Stepwise editing of an antibody Fv against UPF0297 protein CD630_12830

The target was the UPF0297 protein CD630_12830. The site lay in the middle of its sequence, across helices and adjoining loops bearing aromatic, aliphatic, polar and charged residues.

Target sequence: MEKDLDYTMKFEGIPEDRMSVGDTIDFVYKALVEKGYNPINQIIGYLLSGDSSYITSHKNARAIIKKFERDEILEEVITHYLNRK

Starting Fv: VH: EVQLVESGAEVKKPGSSVKVSCKASGDTSSKLLFSWVRQAPGQGLEWMGGIDSTFNIINYAQKFQGRVTITADESTSTAYMELSSLRSEDTAVYYCARIEDTELRSGDIATFMGVWGQGTTVTVSS VL: QSALTQPASVSGSLGQSVTISCTGSSSNIGDYNTVSWYQQHPGKAPNLMIYDTNRASGVSNRFSGSKSGNTASLTISGLQAEDEADYYCSSSEVVGDDVFGGGTKLTVL

Predicted starting complex, target first:
């Protein structure tokens, strides 16, 4: 299969350069689970510290989450929560 | 300057448990990010696990999963490693190390085992 | 998970240079992974020498670290007798989840 050669197509057929903040959070969450980490604790560690080494390099998740500023990620999470009803 | 002092040497029987302590002193920082590394006689360094008590993260090497328990006490700046169901092949020196970080000129953060304890010799024999 | 591969031993003469390699995969030495190097004399705890490509405090400028692709390298120039020791590389999947190379015994001739 050519899945590894199509690296920019990392998440459900969505190109890496077109992933929303939400898509990015979902992708990073799954990569952390695949490596056996508690993804919530790792993502919180990154967001609060700024240290991207809290995010696994598995499936390039560390680079992918760095495409957005941490405040953009927090804004998406907070906005989504406040609009959930 | 941070210093790590480990508990004293232990002689144990197969099937028992050992708990090694690692007390940090000299640095008033509240960062409690520790690794445990062992070294059997004549062998290389073997990472066992680590704890980041700030973010409630504990990681164990797969080889030790189910036998090792790592904890930390922030009030005393002390980390602990307990290894259960001891076997003769667990005879080793057990090191604690404090994981430290620094900002690189790129703005990225590097992490590394910056300070090491003196090592605790654990001997498992019948 | 991928191990870090180091040569079992290297040797060099006084005053010469040696390079110790540490080879892994893109997931442990590739992009965005910090590699660190440790020196261990017999009977003593390991000591940090290099983090990423920087020297730890108090480490001689004879020691340098580099990384290219999936290989990190420790270079020791102007070899001295006290450089005779074991050297380990380390990297992490995430901070606090680490792996060591098998170690390299440096002999100074």
């Amino acid at each position: 299969m050519e899945k590894d050669l199509d690296y920019t197509m990392k998440f459900e057929g969505i190109p890496e350069d077109r992933m929303s903040v939400g898509d990015t959070i979902d992708f990073v969450y799954k990569a952390l689970v695949e490596k056996g980490y508690n993804p919530i604790n790792q993502i919180i560690g990154y967001l609060l510290s700024g240290d991207s080494s809290y995010i696994t390099s598995h499936k390039n998740a560390r680079a992918i989450i760095k495409k957005f500023e941490r405040d953009e990620i927090l804004e998406e999470v907070i906005t989504h929560y406040l609009n959930r009803k | 300057e941070v210093q790590l002092v480990e508990s004293g040497a232990e002689v144990k029987k197969p099937g028992s448990s050992v708990k090694v302590s690692c007390k940090a002193s000299g640095d008033t920082s509240s960062k409690l990010l520790f690794s445990w590394v062992r070294q059997a006689p004549g062998q290389g360094l073997e990472w066992m696990g680590g704890i980041d008590s700030t973010f409630n993260i504990i990681n164990y090497a797969q080889k030790f999963q189910g036998r090792v328990t790592i904890t930390a006490d922030e009030s005393t700046s002390t980390a602990y490693m307990e290894l259960s169901s001891l076997r003769s092949e667990d005879t080793a020196v057990y090191y604690c190390a404090r994981i430290e970080d620094t900002e690189l000129r790129s703005g990225d953060i590097a992490t590394f085992m910056g300070v090491w304890g003196q090592g605790t010799t654990v001997t498992v024999s019948s | 998970q991928s191990a870090l591969t180091q040569p079992a031993s290297v040797s060099g003469s006084l005053g010469q240079s040696v390079t110790i390699s540490c080879t892994g995969s893109s997931s442990n030495i590739g992009d965005y992974n910090t590699v660190s190097w440790y020196q261990q004399h017999p009977g003593k705890a390991p000591n940090l020498m290099i983090y990423d490509t920087n020297r730890a405090s108090g480490v001689s400028n004879r020691f340098s670290g580099s990384k290219s692709g999936n290989t990190a390298s420790l270079t020791i120039s102007g070899l001295q007798a006290e450089d005779e020791a074991d050297y380990y590389c380390s990297s992490s999947e995430v901070v606090g989840d680490d792996v060591f190379g098998g170690g390299t015994k440096l002999t100074v001739l």

All structures and effects on binding were a model's predictions, presumably reasonable but never measured. Numbering is sequential along each chain. Binder residues are marked VH or VL, and unmarked residues belong to the target. Each step began from the running best, initially the starting Fv, and edits were carried forward only where stated.

Step 1 combined VH F55W + VH D108E + VL S92T. VH F55, in CDR-H2, had rested against G45, L48, S49 and Y54, VH D108 formed a salt bridge with K66, and VL S92 grazed R62. Modeling suggested that the binder lost affinity. The tryptophan no longer reached S49, the glutamate kept the bridge, and the threonine made no lasting contact. The larger ring may have fitted less well, although no edit was isolated.

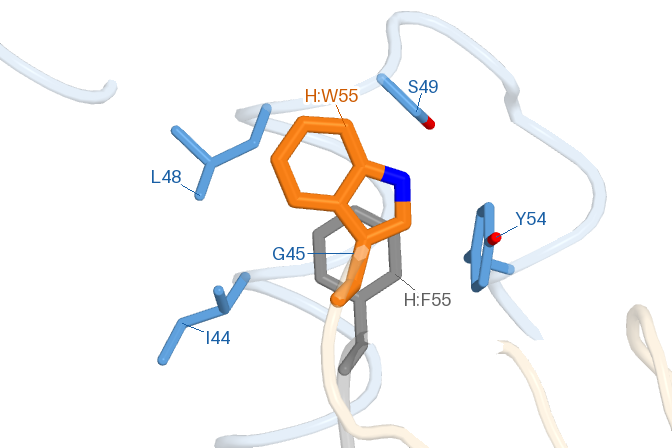
VH F55W near G45, L48, S49 and Y54, with the old side chain gray, the new orange and target residues blue. Here and below, any dashes link polar atoms that lie close in one sampled model; a bond that most other predictions lack is treated as absent in the text.

Step 2 made VL D31I in CDR-L1, where the aspartate had no persistent target contact. This edit was predicted to reduce affinity greatly. The variant could not be placed reliably on the target, so contacts offered no explanation.

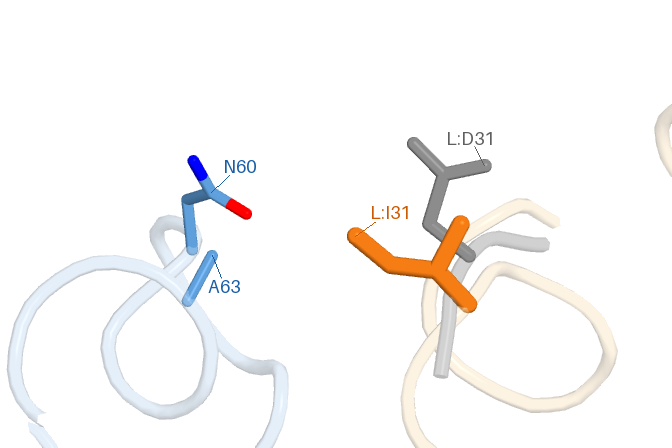
VL D31I near N60 and A63, with the variant overlaid on the earlier pose.

Step 3 made VH F55M, replacing the ring that lay against G45, L48, S49 and Y54. Predicted affinity declined from the running best. Methionine reached the same residues, but the backbone hydrogen bond between VH N56 and N41 disappeared. A flexible chain may have supported this loop less well than a rigid ring.

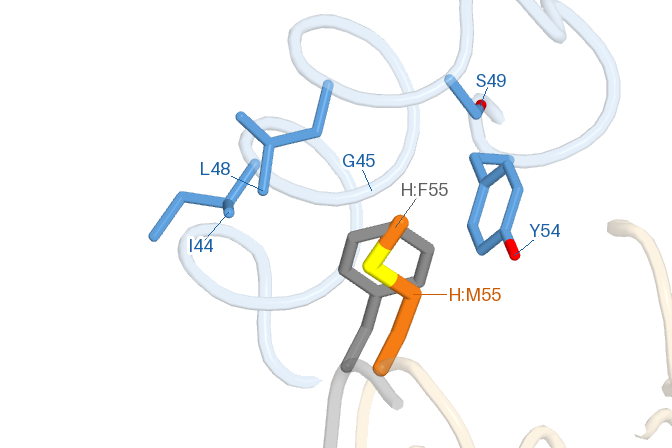
VH F55M near G45, L48, S49 and Y54.

Step 4 made VL E93F in CDR-L3. The glutamate had contacted K35 and Y37, hydrogen-bonded to T56 and made a backbone hydrogen bond with R62. The variant was predicted to bind far less tightly. No dependable pose emerged, possibly because a bulky nonpolar ring suited these polar surroundings poorly.

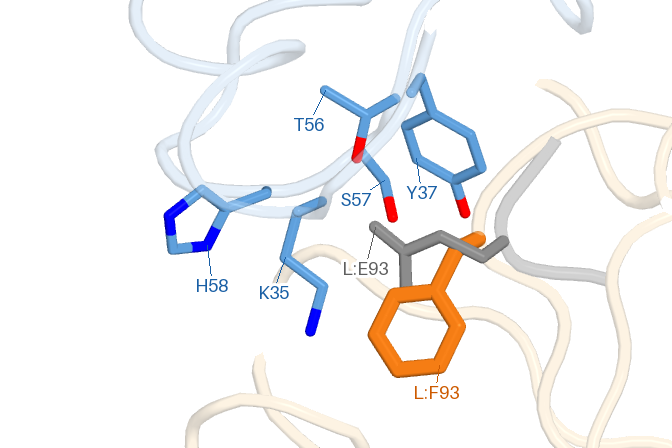
VL E93F near K35, Y37 and T56.

Step 5 made VH I57L, where isoleucine had sat against N41, Q42 and Y54. Modeling suggested a loss of affinity. Leucine kept those neighbors, but the backbone hydrogen bond between VH N56 and N41 was lost, perhaps because the different branching shifted the loop.

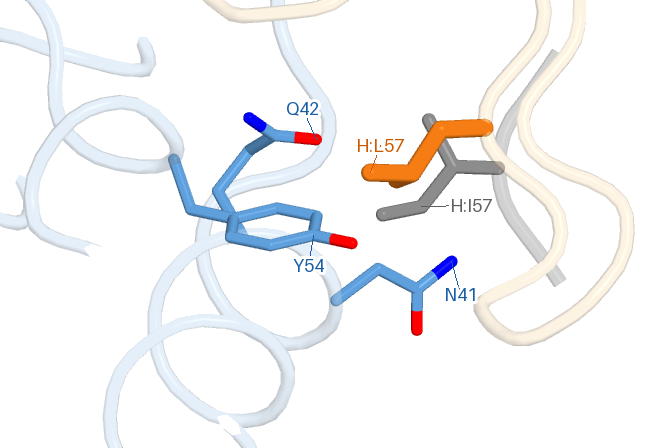
VH I57L near N41, Q42 and Y54.

Step 6 made VH D101S in CDR-H3, where the aspartate had lain close to the likewise negative D51. The edit was predicted to enhance affinity and was carried forward. Serine hydrogen-bonded to D51, and VH G107 gained a backbone hydrogen bond with K66, although VH I109 lost contact with D51. Exchanging charge repulsion for a compact hydrogen-bond donor probably explained the gain.

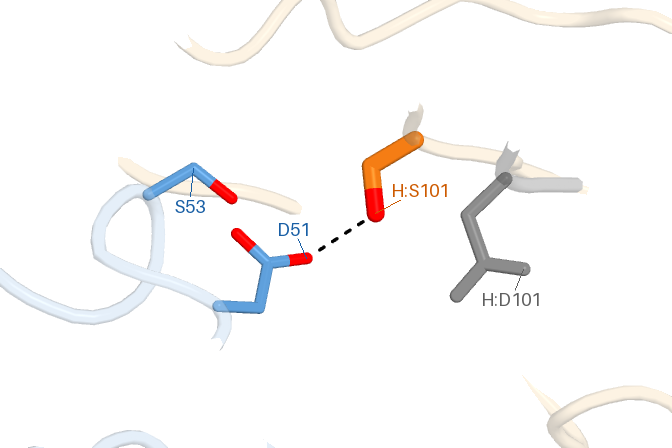
VH D101S near D51 and S53.

Step 7 combined VH F55H + VH S101L. The phenylalanine had covered G45, L48, S49 and Y54, and the serine had bonded to D51. Computed affinity fell steeply from the running best. Histidine touched G45 and L48 and hydrogen-bonded to Y54, while leucine only brushed D51 and Y54. The VH G107 bond to K66 also vanished. Either reduced nonpolar packing or depriving D51 of its donor could have contributed.

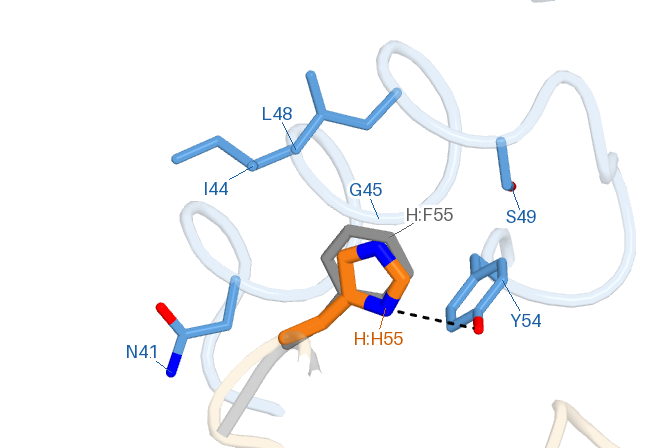
VH F55H near G45, L48 and Y54.

Step 8 combined VL V94A + VL V95I. The first valine had contacted Y37, Y54, I55 and T56; the second lay against S53 and Y54, bonding backbone to backbone with S53. The variant was predicted to bind about as tightly as the running best and was not kept. Alanine touched only Y37, while isoleucine preserved its predecessor's contacts. A new backbone hydrogen bond between VL E93 and S57 may have offset the lost packing.

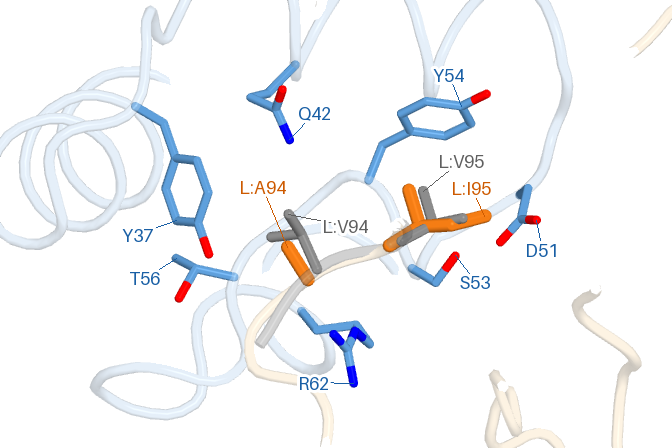
VL V94A + VL V95I near Y37, S53, Y54 and T56.

Step 9 combined VH D52P + VL E93L. The aspartate had touched and hydrogen-bonded to Y54; the glutamate engaged Y37, T56 and R62 and now formed a salt bridge with K35. Modeling suggested that the binder lost much of its affinity. Proline still met Y54, with a backbone hydrogen bond, but leucine kept only the backbone bond with R62. Despite new polar contacts elsewhere, VH F55 left G45 and Y54, suggesting that both loops were disturbed.

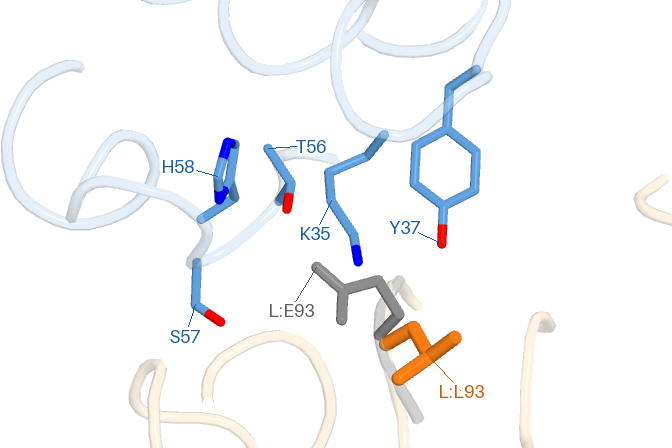
VL E93L near K35, Y37 and T56.

Step 10 combined VH D108S + VH I109Y + VL V95L. By then the aspartate only grazed K66, the isoleucine touched S53, and the valine met S53 and Y54. The combination was predicted to enhance affinity, and all three edits were kept. Tyrosine settled against G50 and D51, while serine and leucine reproduced the earlier contacts; VH F55 lost touch with S49. Aromatic coverage of the target loop may have helped, but the credit could not be divided.

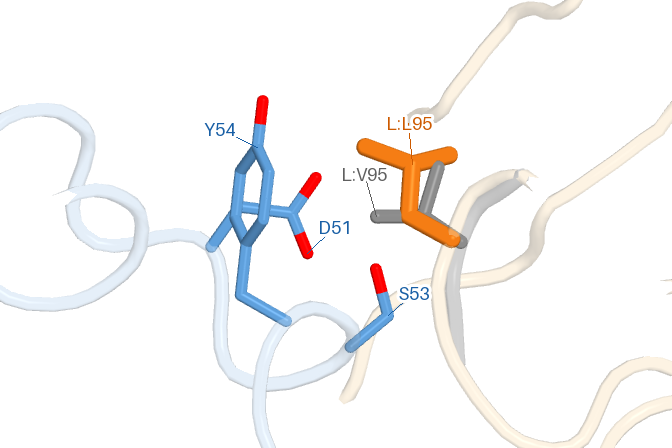
VL V95L near D51, S53 and Y54.

Step 11 combined VL D31I + VL Y32G. The aspartate had no regular partner, whereas the tyrosine touched N60 and A63, hydrogen-bonded to N60 and made a backbone bond with R62. Predicted affinity improved over the running best, and both edits were kept. Isoleucine now lay against S57 and N60, and glycine made no lasting contact. Since VL D31I alone had fared badly in step 2, removing the ring may have made room for it, although the intervening edits could also have mattered.

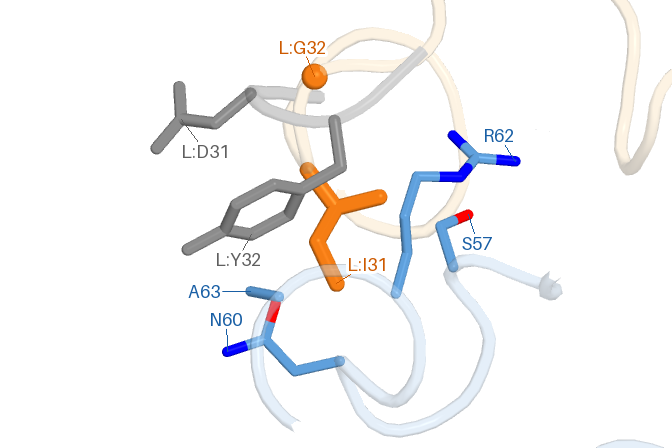
VL D31I + VL Y32G near S57, N60, R62 and A63.

Step 12 combined VH S101I + VH Y109F + VL N33Y. The serine had hydrogen-bonded to D51, the tyrosine to the G50 backbone, and the asparagine to S57 and R62. The variant was expected to bind far less tightly. Isoleucine skimmed D51 and S53, phenylalanine moved to S53, and the new tyrosine bonded to K35. Losing the original hydrogen bonds together probably unseated the interface.

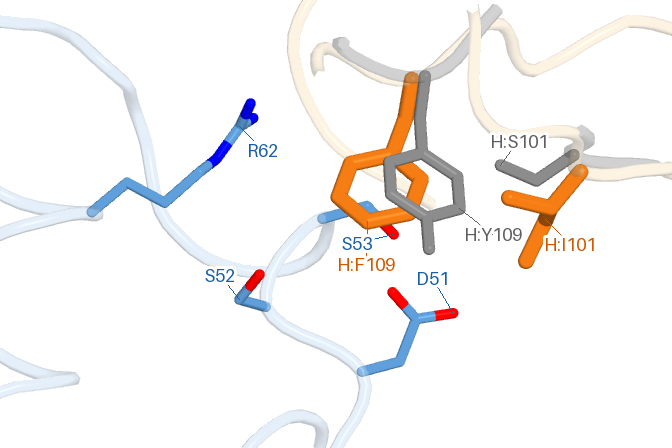
VH S101I + VH Y109F near D51 and S53, with the earlier binder overlaid on the new pose.

Step 13 combined VH F55L + VH N59D. The phenylalanine had rested on I44, G45, L48 and Y54, and the asparagine on Y37. Modeling suggested a large loss of affinity. Without a trustworthy pose, the cause remained uncertain; reduced helix coverage and a new charge beside Y37 were both plausible.

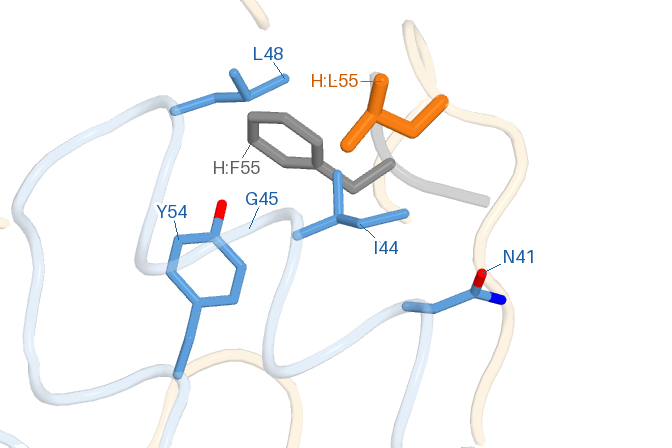
VH F55L near I44, G45, L48 and Y54, with the variant overlaid on the earlier pose.

Step 14 combined VL E93D + VL D97R. The glutamate had engaged K35, Y37, T56 and R62, and the aspartate had touched and hydrogen-bonded to Y37. The pair was predicted to reduce affinity sharply, and no reliable arrangement was found. A shorter acid might have fallen short of T56, or the long, positive arginine might have disrupted contacts around Y37.

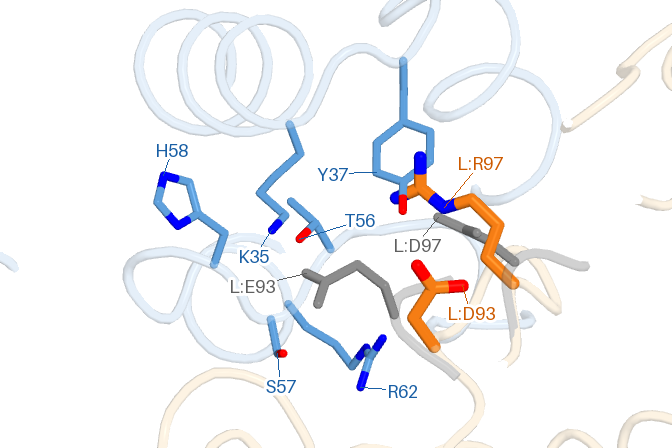
VL E93D + VL D97R near K35, Y37, T56 and R62, with the variant overlaid on the earlier pose.

Step 15 combined VH N56S + VH S101K + VL I31L. The old residues had, respectively, bonded with N41, bonded with D51, and touched S57 and N60. Computed affinity declined greatly from the running best. The N41 backbone bond survived and lysine formed a salt bridge with D51, but leucine missed N60, and CDR-H3 lost its hydrogen bonds with G50 and K66. Lysine may have been too long despite its complementary charge.

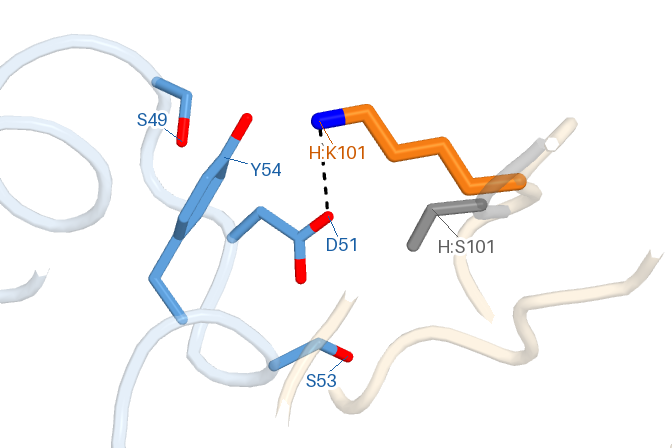
VH S101K near S49, D51, S53 and Y54.

Step 16 combined VH F55G + VL I31N. The phenylalanine had covered I44, G45, L48 and Y54, and the isoleucine S57 and N60. The variant was predicted to bind much less tightly. Glycine held no stable contact, while asparagine hydrogen-bonded to S57 but missed N60. The new bonds apparently could not replace the lost nonpolar surface.

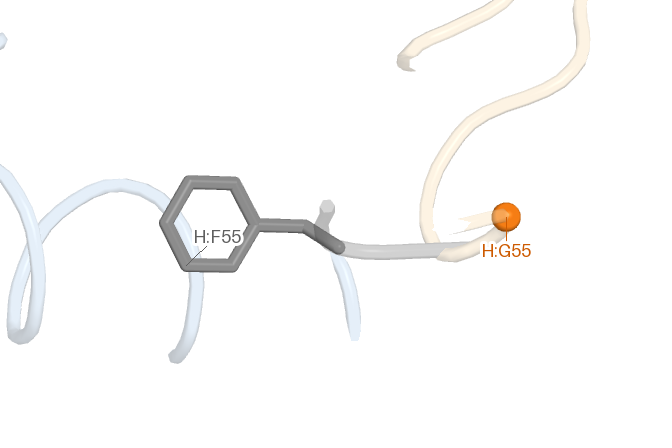
VH F55G, with the earlier binder overlaid on the new pose and no target residue near enough to draw.

Step 17 combined VH D52S + VH I57L. The aspartate had touched and hydrogen-bonded to Y54, and the isoleucine had met N41, Q42 and Y54. Modeling suggested that the binder lost affinity heavily. Serine scarcely reached Y54, leucine lost Q42, and VL I31 lost N60. The drop exceeded that for VH I57L alone on an earlier design, suggesting that the aspartate's hold on Y54 mattered too.

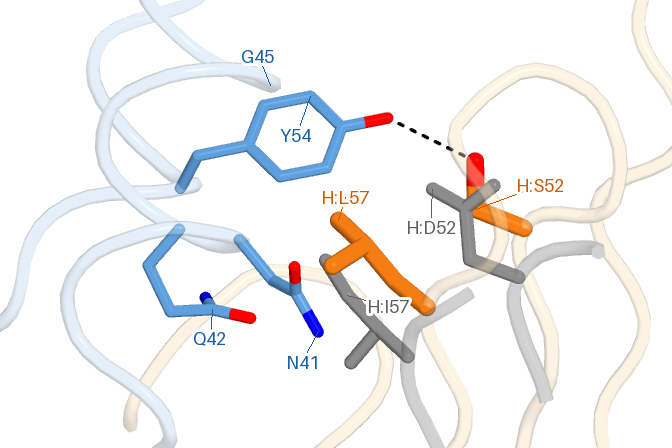
VH D52S + VH I57L near N41, Q42 and Y54.

The overall best design came from step 11 and carried VH D101S + VH D108S + VH I109Y + VL D31I + VL Y32G + VL V95L. It was predicted to bind far more tightly than the starting Fv, with a confidently modeled interface.

Final Fv: VH: EVQLVESGAEVKKPGSSVKVSCKASGDTSSKLLFSWVRQAPGQGLEWMGGIDSTFNIINYAQKFQGRVTITADESTSTAYMELSSLRSEDTAVYYCARIESTELRSGSYATFMGVWGQGTTVTVSS VL: QSALTQPASVSGSLGQSVTISCTGSSSNIGIGNTVSWYQQHPGKAPNLMIYDTNRASGVSNRFSGSKSGNTASLTISGLQAEDEADYYCSSSEVLGDDVFGGGTKLTVL

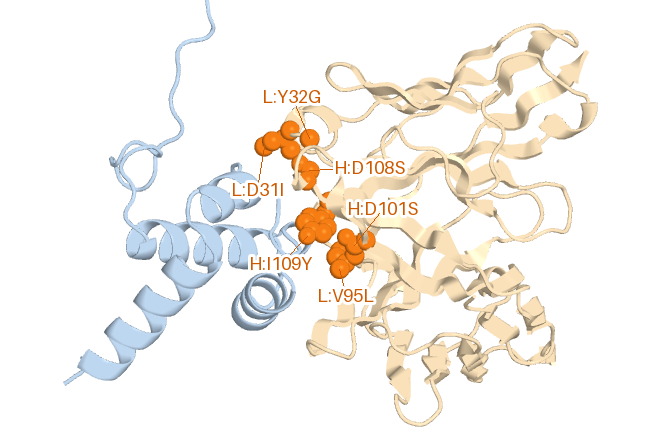
The final complex, with the target pale blue, the binder pale orange and side chains that differ from the start as orange spheres.

The predictions favored a binder that enclosed Y54 and Y37. Around Y54, they favored a hydrogen-bonding aspartate at VH 52, isoleucine at VH 57, and phenylalanine at VH 55, which also covered the helix at I44, G45 and L48. Around Y37, the best design kept VH N59 and the acidic VL E93 and VL D97. Beside D51, a small neutral donor at VH 101 was preferred, the only gain traced to a single edit. Tyrosine at VH 109 and isoleucine at VL 31 beside glycine at VL 32 were favored within combinations, while VL 95 kept its backbone bond to S53 with valine, isoleucine or leucine. The predictions argued against a negative charge facing D51 and against replacing VH F55, VH I57 or VL E93. Larger side chains at VH 101 also looked unfavorable, though these were tried only alongside other edits.